# A helical minibinder for a Bacteroidota endonuclease/exonuclease/phosphatase domain-containing protein

Target sequence: MMRITCLLWLAALLFSCSKGKGGTPDPVDTTTGSVKVNIKVMSYNIRRGIPMNSPDIDLQGTANVINAIQPDLVALSEVDRFTKRSGITVDQAKELGRLTGMYHYFTKAISHDGGEYGDAVLSRFPLLDSARFGLPIAVAGSELRSMAMITVEKEGMRFRFASTHLDHLSREDNRLLQAREIVEQIVPQINEPLVIAGDLNALPGSETISILKQAFLPGCTSCAFTFPSDKPDRTIDYIMYRPANHFRVISYGPVTGKLASDHLPVVAVLQMTKKK

Starting binder sequence: DDAVEREARRLEREFQRALRRAAREKKFREPLRILREYRQLIAADDGDDEESKARRERLQAQLYAMYRQILKAMR

Predicted starting complex, target first:
Amino acid sequence: MMRITCLLWLAALLFSCSKGKGGTPDPVDTTTGSVKVNIKVMSYNIRRGIPMNSPDIDLQGTANVINAIQPDLVALSEVDRFTKRSGITVDQAKELGRLTGMYHYFTKAISHDGGEYGDAVLSRFPLLDSARFGLPIAVAGSELRSMAMITVEKEGMRFRFASTHLDHLSREDNRLLQAREIVEQIVPQINEPLVIAGDLNALPGSETISILKQAFLPGCTSCAFTFPSDKPDRTIDYIMYRPANHFRVISYGPVTGKLASDHLPVVAVLQMTKKK
Amino acid sequence: DDAVEREARRLEREFQRALRRAAREKKFREPLRILREYRQLIAADDGDDEESKARRERLQAQLYAMYRQILKAMR
Repeated sequence: MMRITCLLWLAALLFSCSKGKGGTPDPVDTTTGSVKVNIKVMSYNIRRGIPMNSPDIDLQGTANVINAIQPDLVALSEVDRFTKRSGITVDQAKELGRLTGMYHYFTKAISHDGGEYGDAVLSRFPLLDSARFGLPIAVAGSELRSMAMITVEKEGMRFRFASTHLDHLSREDNRLLQAREIVEQIVPQINEPLVIAGDLNALPGSETISILKQAFLPGCTSCAFTFPSDKPDRTIDYIMYRPANHFRVISYGPVTGKLASDHLPVVAVLQMTKKK
Repeated sequence: DDAVEREARRLEREFQRALRRAAREKKFREPLRILREYRQLIAADDGDDEESKARRERLQAQLYAMYRQILKAMR
């Protein structure tokens, strides 16, 4: 309980609040035979909890960024689990879930440093399902990649949310293949609205993004820069959704000034609509 | 073992047929599905002996080659 969260937020904070338990409920528009529900989603390459200007892991700093934003869902990239470098007893997704009060799901991309390294999702809502998809590579010796996907429900609207981190090499070969795998192999398995988010390592005009647009819409049309966090000069982190007629973008962009990673978090408020 | 090699060759033949159609239609769902089965075959072959390790290495190299064929067909 508490001390009232309501007492503390200003105008709230308004709203903005916040939200946790005492926050303002999201509006539900029931006019004209449709139901509308807003979700606040976030993409965050967290660099294993290492801030832009320090070599030391600081998961509390990572959690502070997430808690200041109050997202419903977070797609995390560059997550360690039980590695020597991050702590042989540390499960970063689980710890971030604890520090933010969110459910978590981690998926391994590779074995690394005595543990695992990969992607995760955090969710304010219980996980109705979770799944891992391995992503292919064509260039021998490349780092394997994965996608973490969960099924959740907000105010009666069920949807899927996924975190992924595509290949980082300058040659696009692996990313093109990974984008094609997502569009042609993974998407056909999903019969619900889907939001994907993460570090796609691809510029807005790239062929990788062009392939993804065959199935998804990006939340931005003139995409503000996401990397590096201290002096952003390129866009490589995205939130994308499908199908187009289920979602409307209320707001979208990186949150500037956040130095808990070398990437900025990207935040979107998406309105979901279900027609009667 | 011999069962793994036979299944790998079966999937390779199936892949080549699917790839020819995919190249014409620019729809890659079927060859990607077959290569997912191929990845699963390699993962299930978990023996520690030298024969098993050598087999997995050969199959992994073949898998990469087939993914590169998809990339060529996409262009």

The site on this Bacteroidota protein has two parts. A loop presents Pro136, Ile137, Ala138 and Ala140, just after Gly134 in a strand. Beside it, a helical surface mixes nonpolar Leu176, Leu177 and Pro188 with charged Asp173, Arg180, Glu181 and Glu184. The binder has 75 residues, so every higher number belongs to the target.

In the starting design, the binder's helix 2 lies against the helical surface, while helix 3 reaches across both parts. All structures here are predictions, and every change in binding is a computer model's assessment of them, not a measurement.

## Helix 3 and the target loop

The first candidate combines Phe28Leu, Tyr67Arg, Arg68Trp and Leu71Asp, and it is a far poorer predicted binder than the start. Originally, Phe28 rests against Arg180, Tyr67 covers Pro136, Ala138 and Leu177, Arg68 hydrogen-bonds to the Ala138 backbone, and Leu71 meets Asp173 and Leu177. The mutant cannot be placed reliably, so its contacts are unknown. Plausibly, the new charges suit this largely nonpolar patch badly, especially an aspartate beside Asp173.

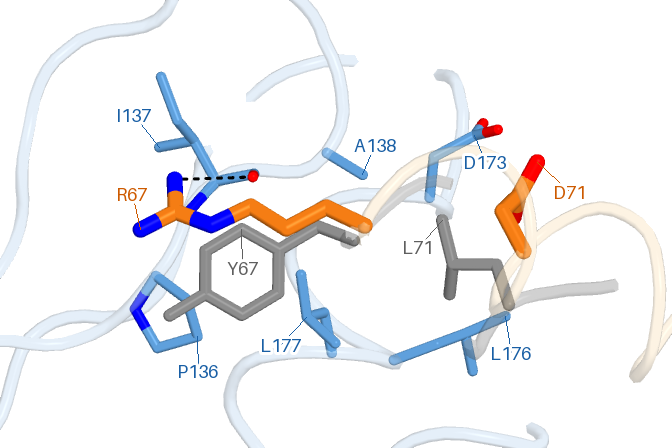
Tyr67Arg and Leu71Asp near Pro136, Ala138, Asp173 and Leu177, with old side chains gray, new ones orange and target residues blue. These views use one predicted model apiece and draw its polar contacts as dashes; the text counts only contacts that most of the models share.

With Arg33Lys, Tyr67Gln and Arg68Asn, predicted binding is sharply reduced. No dependable arrangement emerges. Arg33 only grazes Gln185, so suspicion falls on helix 3: glutamine lacks the broad ring that spans Pro136 and Leu177, and asparagine may be too short to reach the Ala138 backbone.

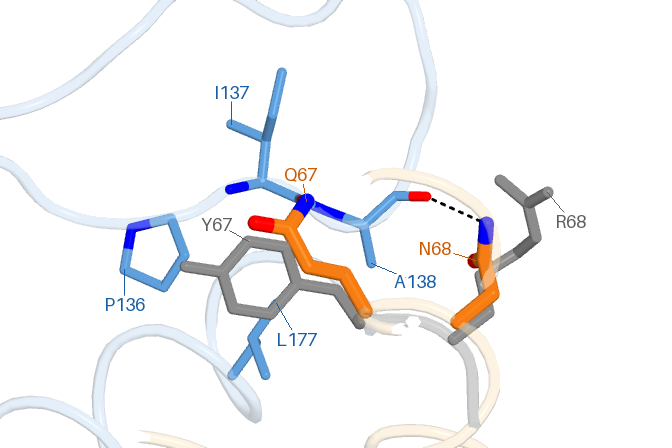
Tyr67Gln and Arg68Asn beside target residues Pro136, Ile137, Ala138 and Leu177.

## Contacts across helices 2 and 3

The set Lys26Ile, Arg29Lys, Arg36Ala and Tyr64Glu is predicted to be neutral, and the start remains the best design so far. Lys29 keeps the hydrogen bond to Glu184, which comes from the binder's backbone, but loses arginine's packing against Glu184 and Pro188. Glu64 meets Ala138, whereas the tyrosine covered Ile137 and Ala140. Faint contacts at positions 26 and 36 disappear, and Phe28 and Met74 lose their packing with Arg180 and Leu176, respectively. These losses cost surprisingly little, suggesting some freedom at the mutated positions.

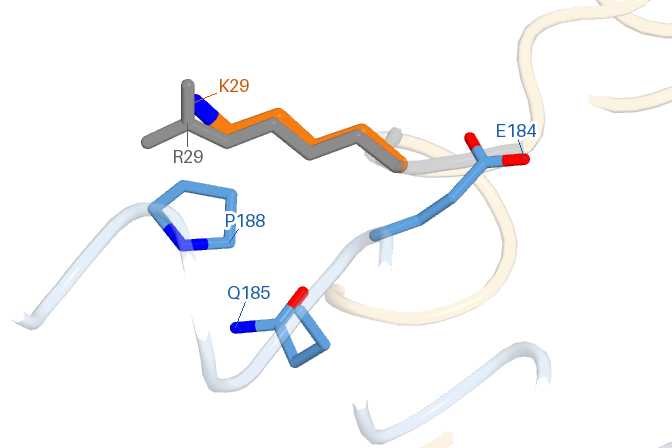
Arg29Lys next to the target's Glu184, Gln185 and Pro188.

Leu32Ser, Arg36Tyr, Arg68Gln and Leu71Phe together are expected to reduce affinity greatly. The model finds no trustworthy fit. Serine probably leaves a gap where Leu32 lay against Arg180, whose long hydrocarbon stem offers a surface for nonpolar packing. Glutamine may miss the Ala138 backbone, and phenylalanine may fit poorly between Asp173 and Leu177.

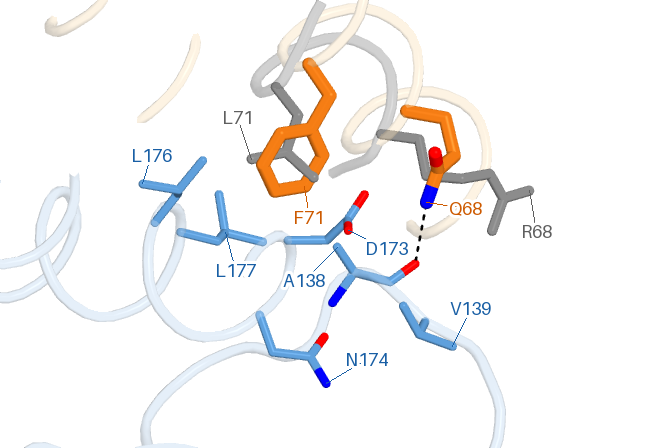
Leu71Phe and Arg68Gln near Ala138, Asp173, Leu176 and Leu177 of the target.

Under Phe28Leu, Arg68Lys and Leu71Ile, the modelled interface deteriorates markedly. Leu28 still meets Arg180, but the backbone hydrogen bonds from positions 28 and 29 to Glu184 are gone. Lys68 merely brushes Ala138, and Ile71 keeps Asp173 while losing Leu177. New packing of Leu32 with Glu184 and Ile70 with Leu177 does not make up the difference. All three substitutions look conservative, so shape and hydrogen-bond geometry appear to matter beyond charge or hydrophobicity.

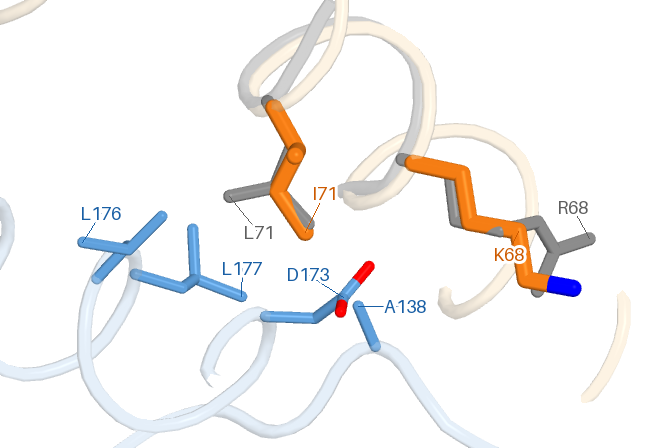
Leu71Ile and Arg68Lys with the target's Ala138, Asp173, Leu176 and Leu177.

## Helix 2 and the binder's outer positions

The candidate carrying Arg29Thr, Leu32Phe, Arg33Leu and Arg39Glu is a much poorer predicted binder. Its position on the target is uncertain. In the start, Arg39 forms a salt bridge with Glu181, so a glutamate there would turn attraction into repulsion. Threonine also shortens the side chain lying along Glu184 and Pro188, and phenylalanine may crowd Arg180.

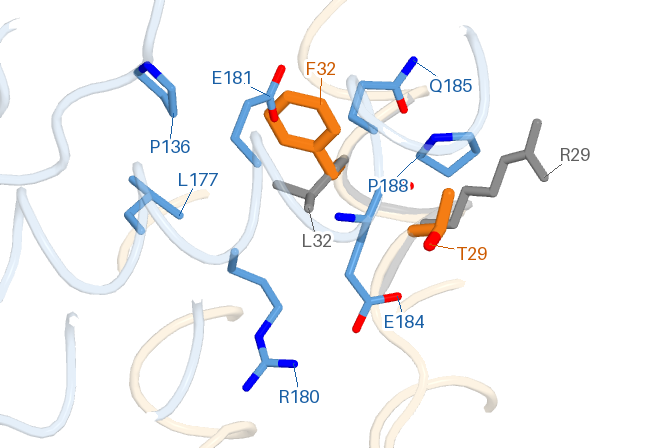
Leu32Phe and Arg29Thr, superimposed on the earlier design's pose, near Arg180, Glu181, Glu184 and Pro188.

Val4Asn, Glu12Arg, Lys27Arg and Tyr38Phe are predicted to be strongly deleterious as a group. No reliable complex results, and the contacts do not explain why: Lys27 only skims Glu184, and the others make no lasting contact with the target. An effect on the binder's own fold is possible.

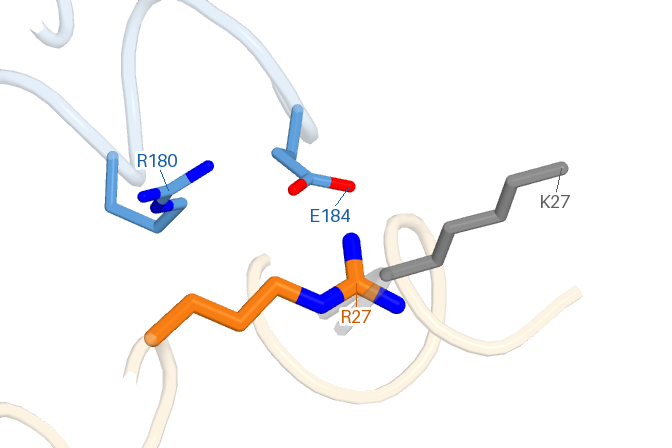
Lys27Arg, overlaid on the earlier design's pose, beside Arg180 and Glu184.

Predicted binding falls steeply with Lys27Arg, Phe28Ala, Arg68Ser and Leu71Ala. The binder has no well-defined placement. Three large side chains shrink at once, presumably removing packing against Arg180 and Leu177 along with the hydrogen bond to Ala138. Lys27Arg, shared with the previous candidate, could also contribute.

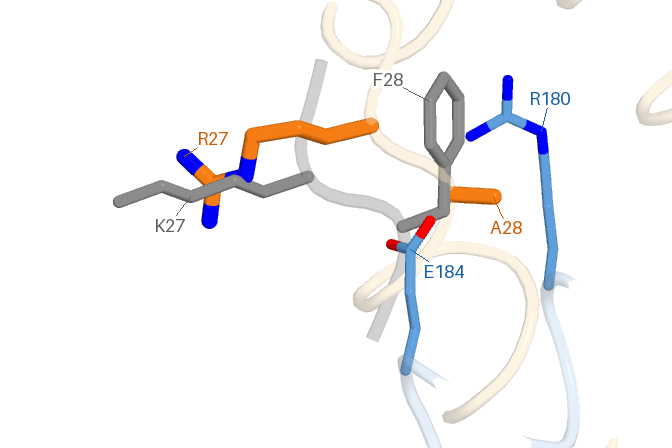
Phe28Ala and Lys27Arg near the target's Arg180 and Glu184.

Next come Arg33Thr, Arg36Gln, Arg39Tyr and Arg68Val, which are expected to reduce affinity severely. Again the binding arrangement is unresolved. Tyrosine cannot replace the Arg39 salt bridge with Glu181, and valine's side chain cannot donate a hydrogen bond to Ala138. Removing four arginines may also weaken attraction to this acidic site.

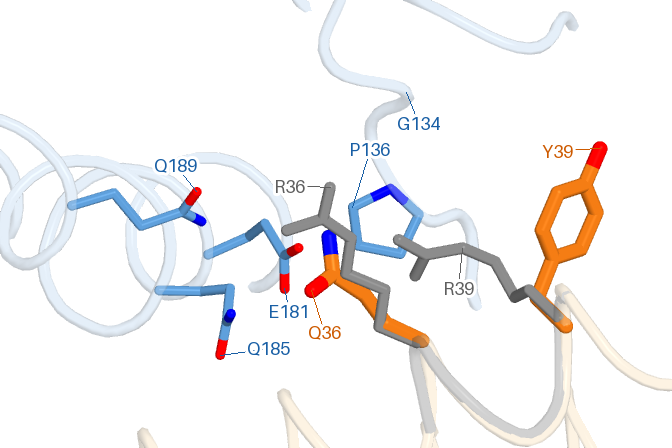
Arg39Tyr and Arg36Gln, placed on the earlier design's pose, with Gly134, Pro136, Glu181, Gln185 and Gln189.

## The rim of the interface

Arg36Leu, Leu41Ala and Met66Lys give a better predicted binder, which becomes the best design so far. Arg36 lightly touched Gln185 and Gln189, and Leu36 retains only the light touch on Gln185. Positions 41 and 66 have no stable target contact before or after. The contacts therefore do not explain the gain, and no single mutation can be credited. Alanine and lysine both suit helices, so an indirect structural benefit is conceivable.

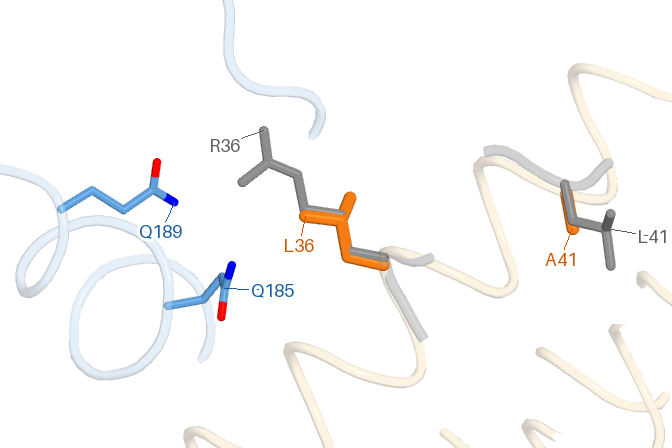
Arg36Leu and Leu41Ala, shown with the target's Gln185 and Gln189.

On this new background, Phe28Tyr, Arg29Gln, Leu36Phe and Ile70Thr make the modelled interface deteriorate badly. Tyr28 loses both the Arg180 packing and the backbone hydrogen bond to Glu184. Gln29 still lies against Glu184, but without its hydrogen bond or the Pro188 contact. Thr70 gives up a slight contact with Leu177. Phe36 gains packing against Glu181, which apparently cannot offset the loosening at the start of helix 2.

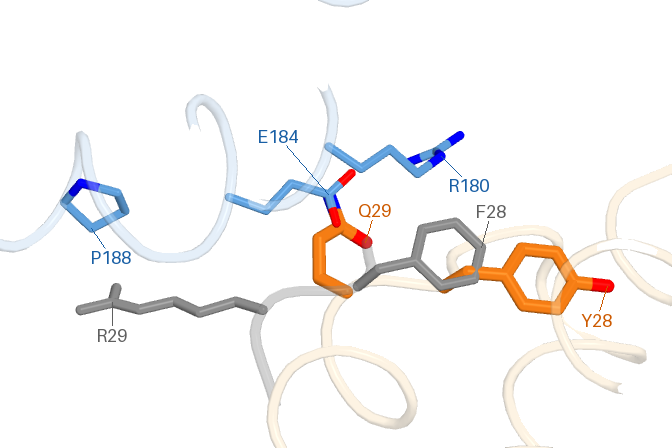
Arg29Gln and Phe28Tyr beside Arg180, Glu184 and Pro188 of the target.

Predicted binding is improved by Asp2Ser, Glu37Gln, Ala54Arg and Ala61Glu, and these join the three retained mutations in the best design so far. Only Glu61 reaches the target, just grazing Ala140, which seems too little to explain the result. The set makes the binder more positive overall, which might suit the acidic site, but that is conjecture.

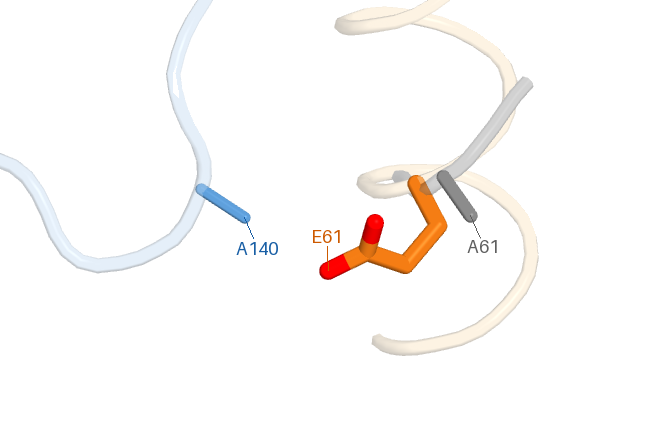
Ala61Glu near the target's Ala140.

## The target's acidic residues and nonpolar patch

Adding Arg29Lys, Arg39Gln and Ile70Trp is predicted to be highly deleterious. The complex can no longer be modelled with confidence. In the best design so far, Arg39 both pairs with Glu181 and hydrogen-bonds to the Gly134 backbone, a double role that shorter, neutral glutamine is unlikely to fill. Tryptophan may also crowd Leu177. Lys29 was tolerated earlier, making it a less likely cause.

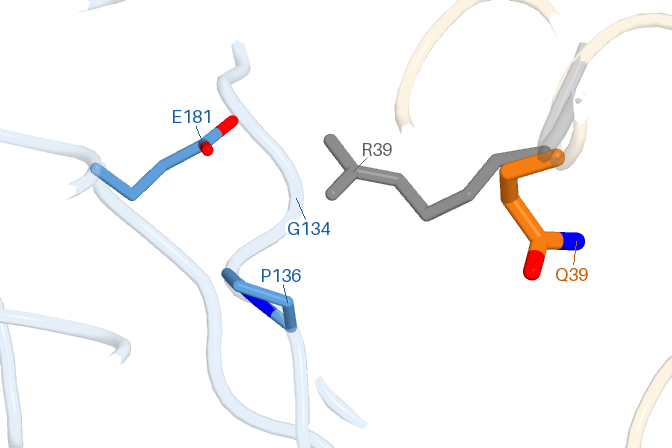
Arg39Gln, superimposed on the earlier design's pose, with Gly134, Pro136 and Glu181.

The combination of Arg29Glu, Leu32Ile and Arg33Glu yields a far poorer predicted binder. No convincing placement is found. Arginines beside Glu184 and Gln185 become glutamates, probably setting up repulsion with the target's acidic helix. Isoleucine, branched close to the backbone, may also fit Arg180 less well than leucine.

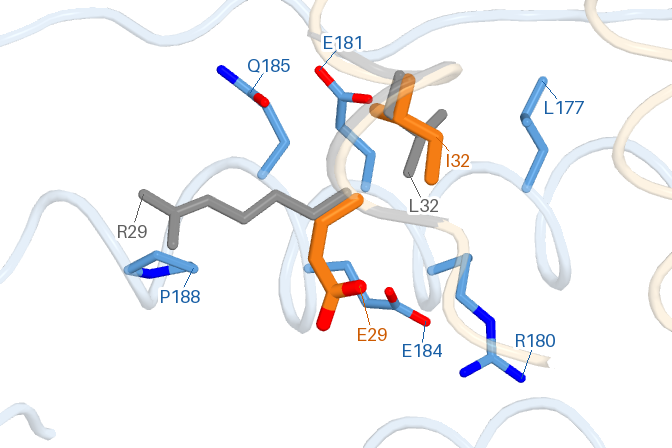
Leu32Ile and Arg29Glu, overlaid on the earlier design's pose, near Arg180, Glu181, Glu184 and Pro188.

With Lys27Arg, Phe28Arg, Arg29Gly and Tyr67Val, a large reduction in affinity is expected. The new contacts cannot be established. Arg28 would face the like-charged Arg180, while glycine removes the side chain against Pro188 and may loosen the helix that presents its backbone to Glu184. Valine is probably too small to span Pro136, Ala138 and Leu177.

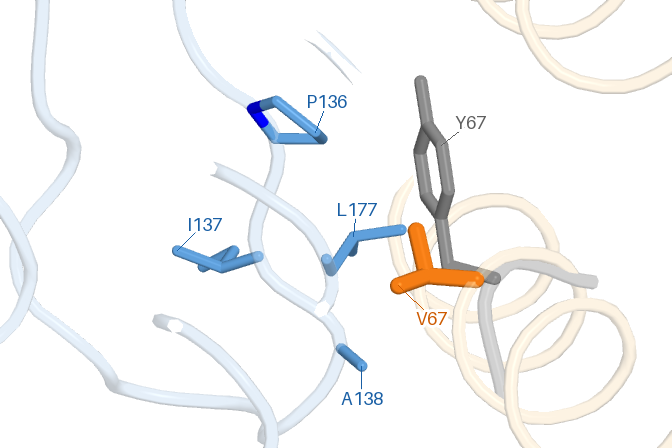
Tyr67Val, placed on the earlier design's pose, beside Pro136, Ile137, Ala138 and Leu177.

For Lys26Arg, Tyr64Phe and Ile70Gln, predicted binding is greatly reduced. The model leaves the binder's position in doubt, and the old contacts offer little explanation. Phenylalanine keeps the ring that covers Ile137 and Ala140, and positions 26 and 64 both tolerated larger changes earlier. Ile70 may matter more than its slight contact with Leu177 suggests, since every candidate replacing it fares badly.

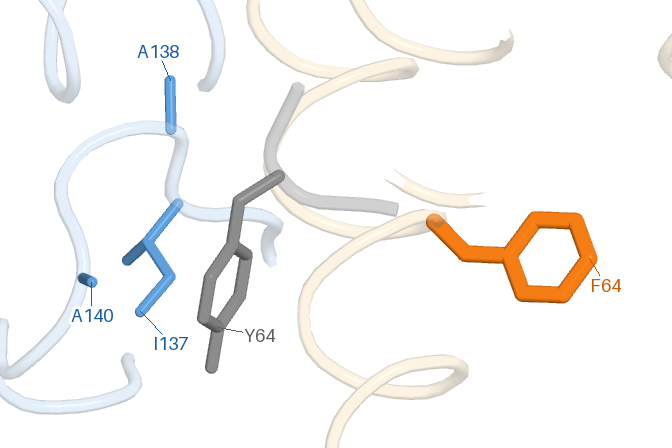
Tyr64Phe, superimposed on the earlier design's pose, near Ile137, Ala138 and Ala140.

The modelled interface deteriorates sharply with Phe28Tyr, Arg29Asn, Glu61Leu and Tyr67Phe. No credible fit emerges. Positions 28 and 29 change much as they did when Phe28Tyr accompanied Arg29Gln, so the Glu184 hydrogen bonds may again be disturbed. Phe67 keeps its ring and Glu61 hardly contacts the target, but neither mutation can be judged alone.

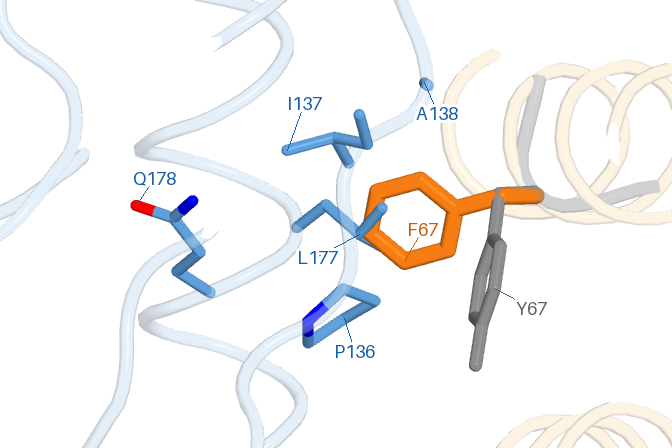
Tyr67Phe, overlaid on the earlier design's pose, with Pro136, Ala138, Leu177 and Gln178.

## The resulting complex

The overall best design carries Asp2Ser, Arg36Leu, Glu37Gln, Leu41Ala, Ala54Arg, Ala61Glu and Met66Lys. It is a better predicted binder than the start, with a confidently modelled interface.

Its sequence: DSAVEREARRLEREFQRALRRAAREKKFREPLRILLQYRQAIAADDGDDEESKRRRERLQEQLYAKYRQILKAMR

All the principal contact residues are unchanged. Alongside their original contacts, Arg39 now bonds to the Gly134 backbone, Arg68 lies against Ala138, and Leu71 reaches Leu176.

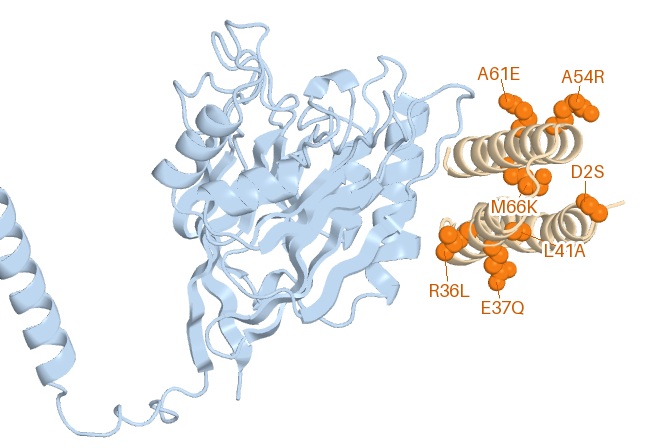
The whole final complex, with the target pale blue, the binder pale orange and side chains that differ from the start as orange spheres.

## What this target wants from a binder

On helix 2, the predictions favor Phe28 and Leu32 against the target's Arg180, with the backbone at positions 28 and 29 placed to hydrogen-bond with Glu184. Position 29 suits a long, positive side chain, either arginine or lysine. Arg39 is favored for linking Glu181 to Gly134.

On helix 3, they favor aromatic Tyr67 across Pro136, Ala138 and Leu177, Arg68 reaching the Ala138 backbone, and Leu71 against Asp173, Leu176 and Leu177. Ile70 seems worth keeping. Met74 adds packing against Leu176 and Arg180 but is never varied, while Tyr64 appears more replaceable.

The predictions argue against acidic residues facing Asp173, Glu181 or Glu184, against shrinking the main packing residues, and against assuming that conservative swaps are safe. Because mutations always come in groups, these preferences are inferences. The predicted gains come from changes at the rim and away from the target, with the central contact residues left in place.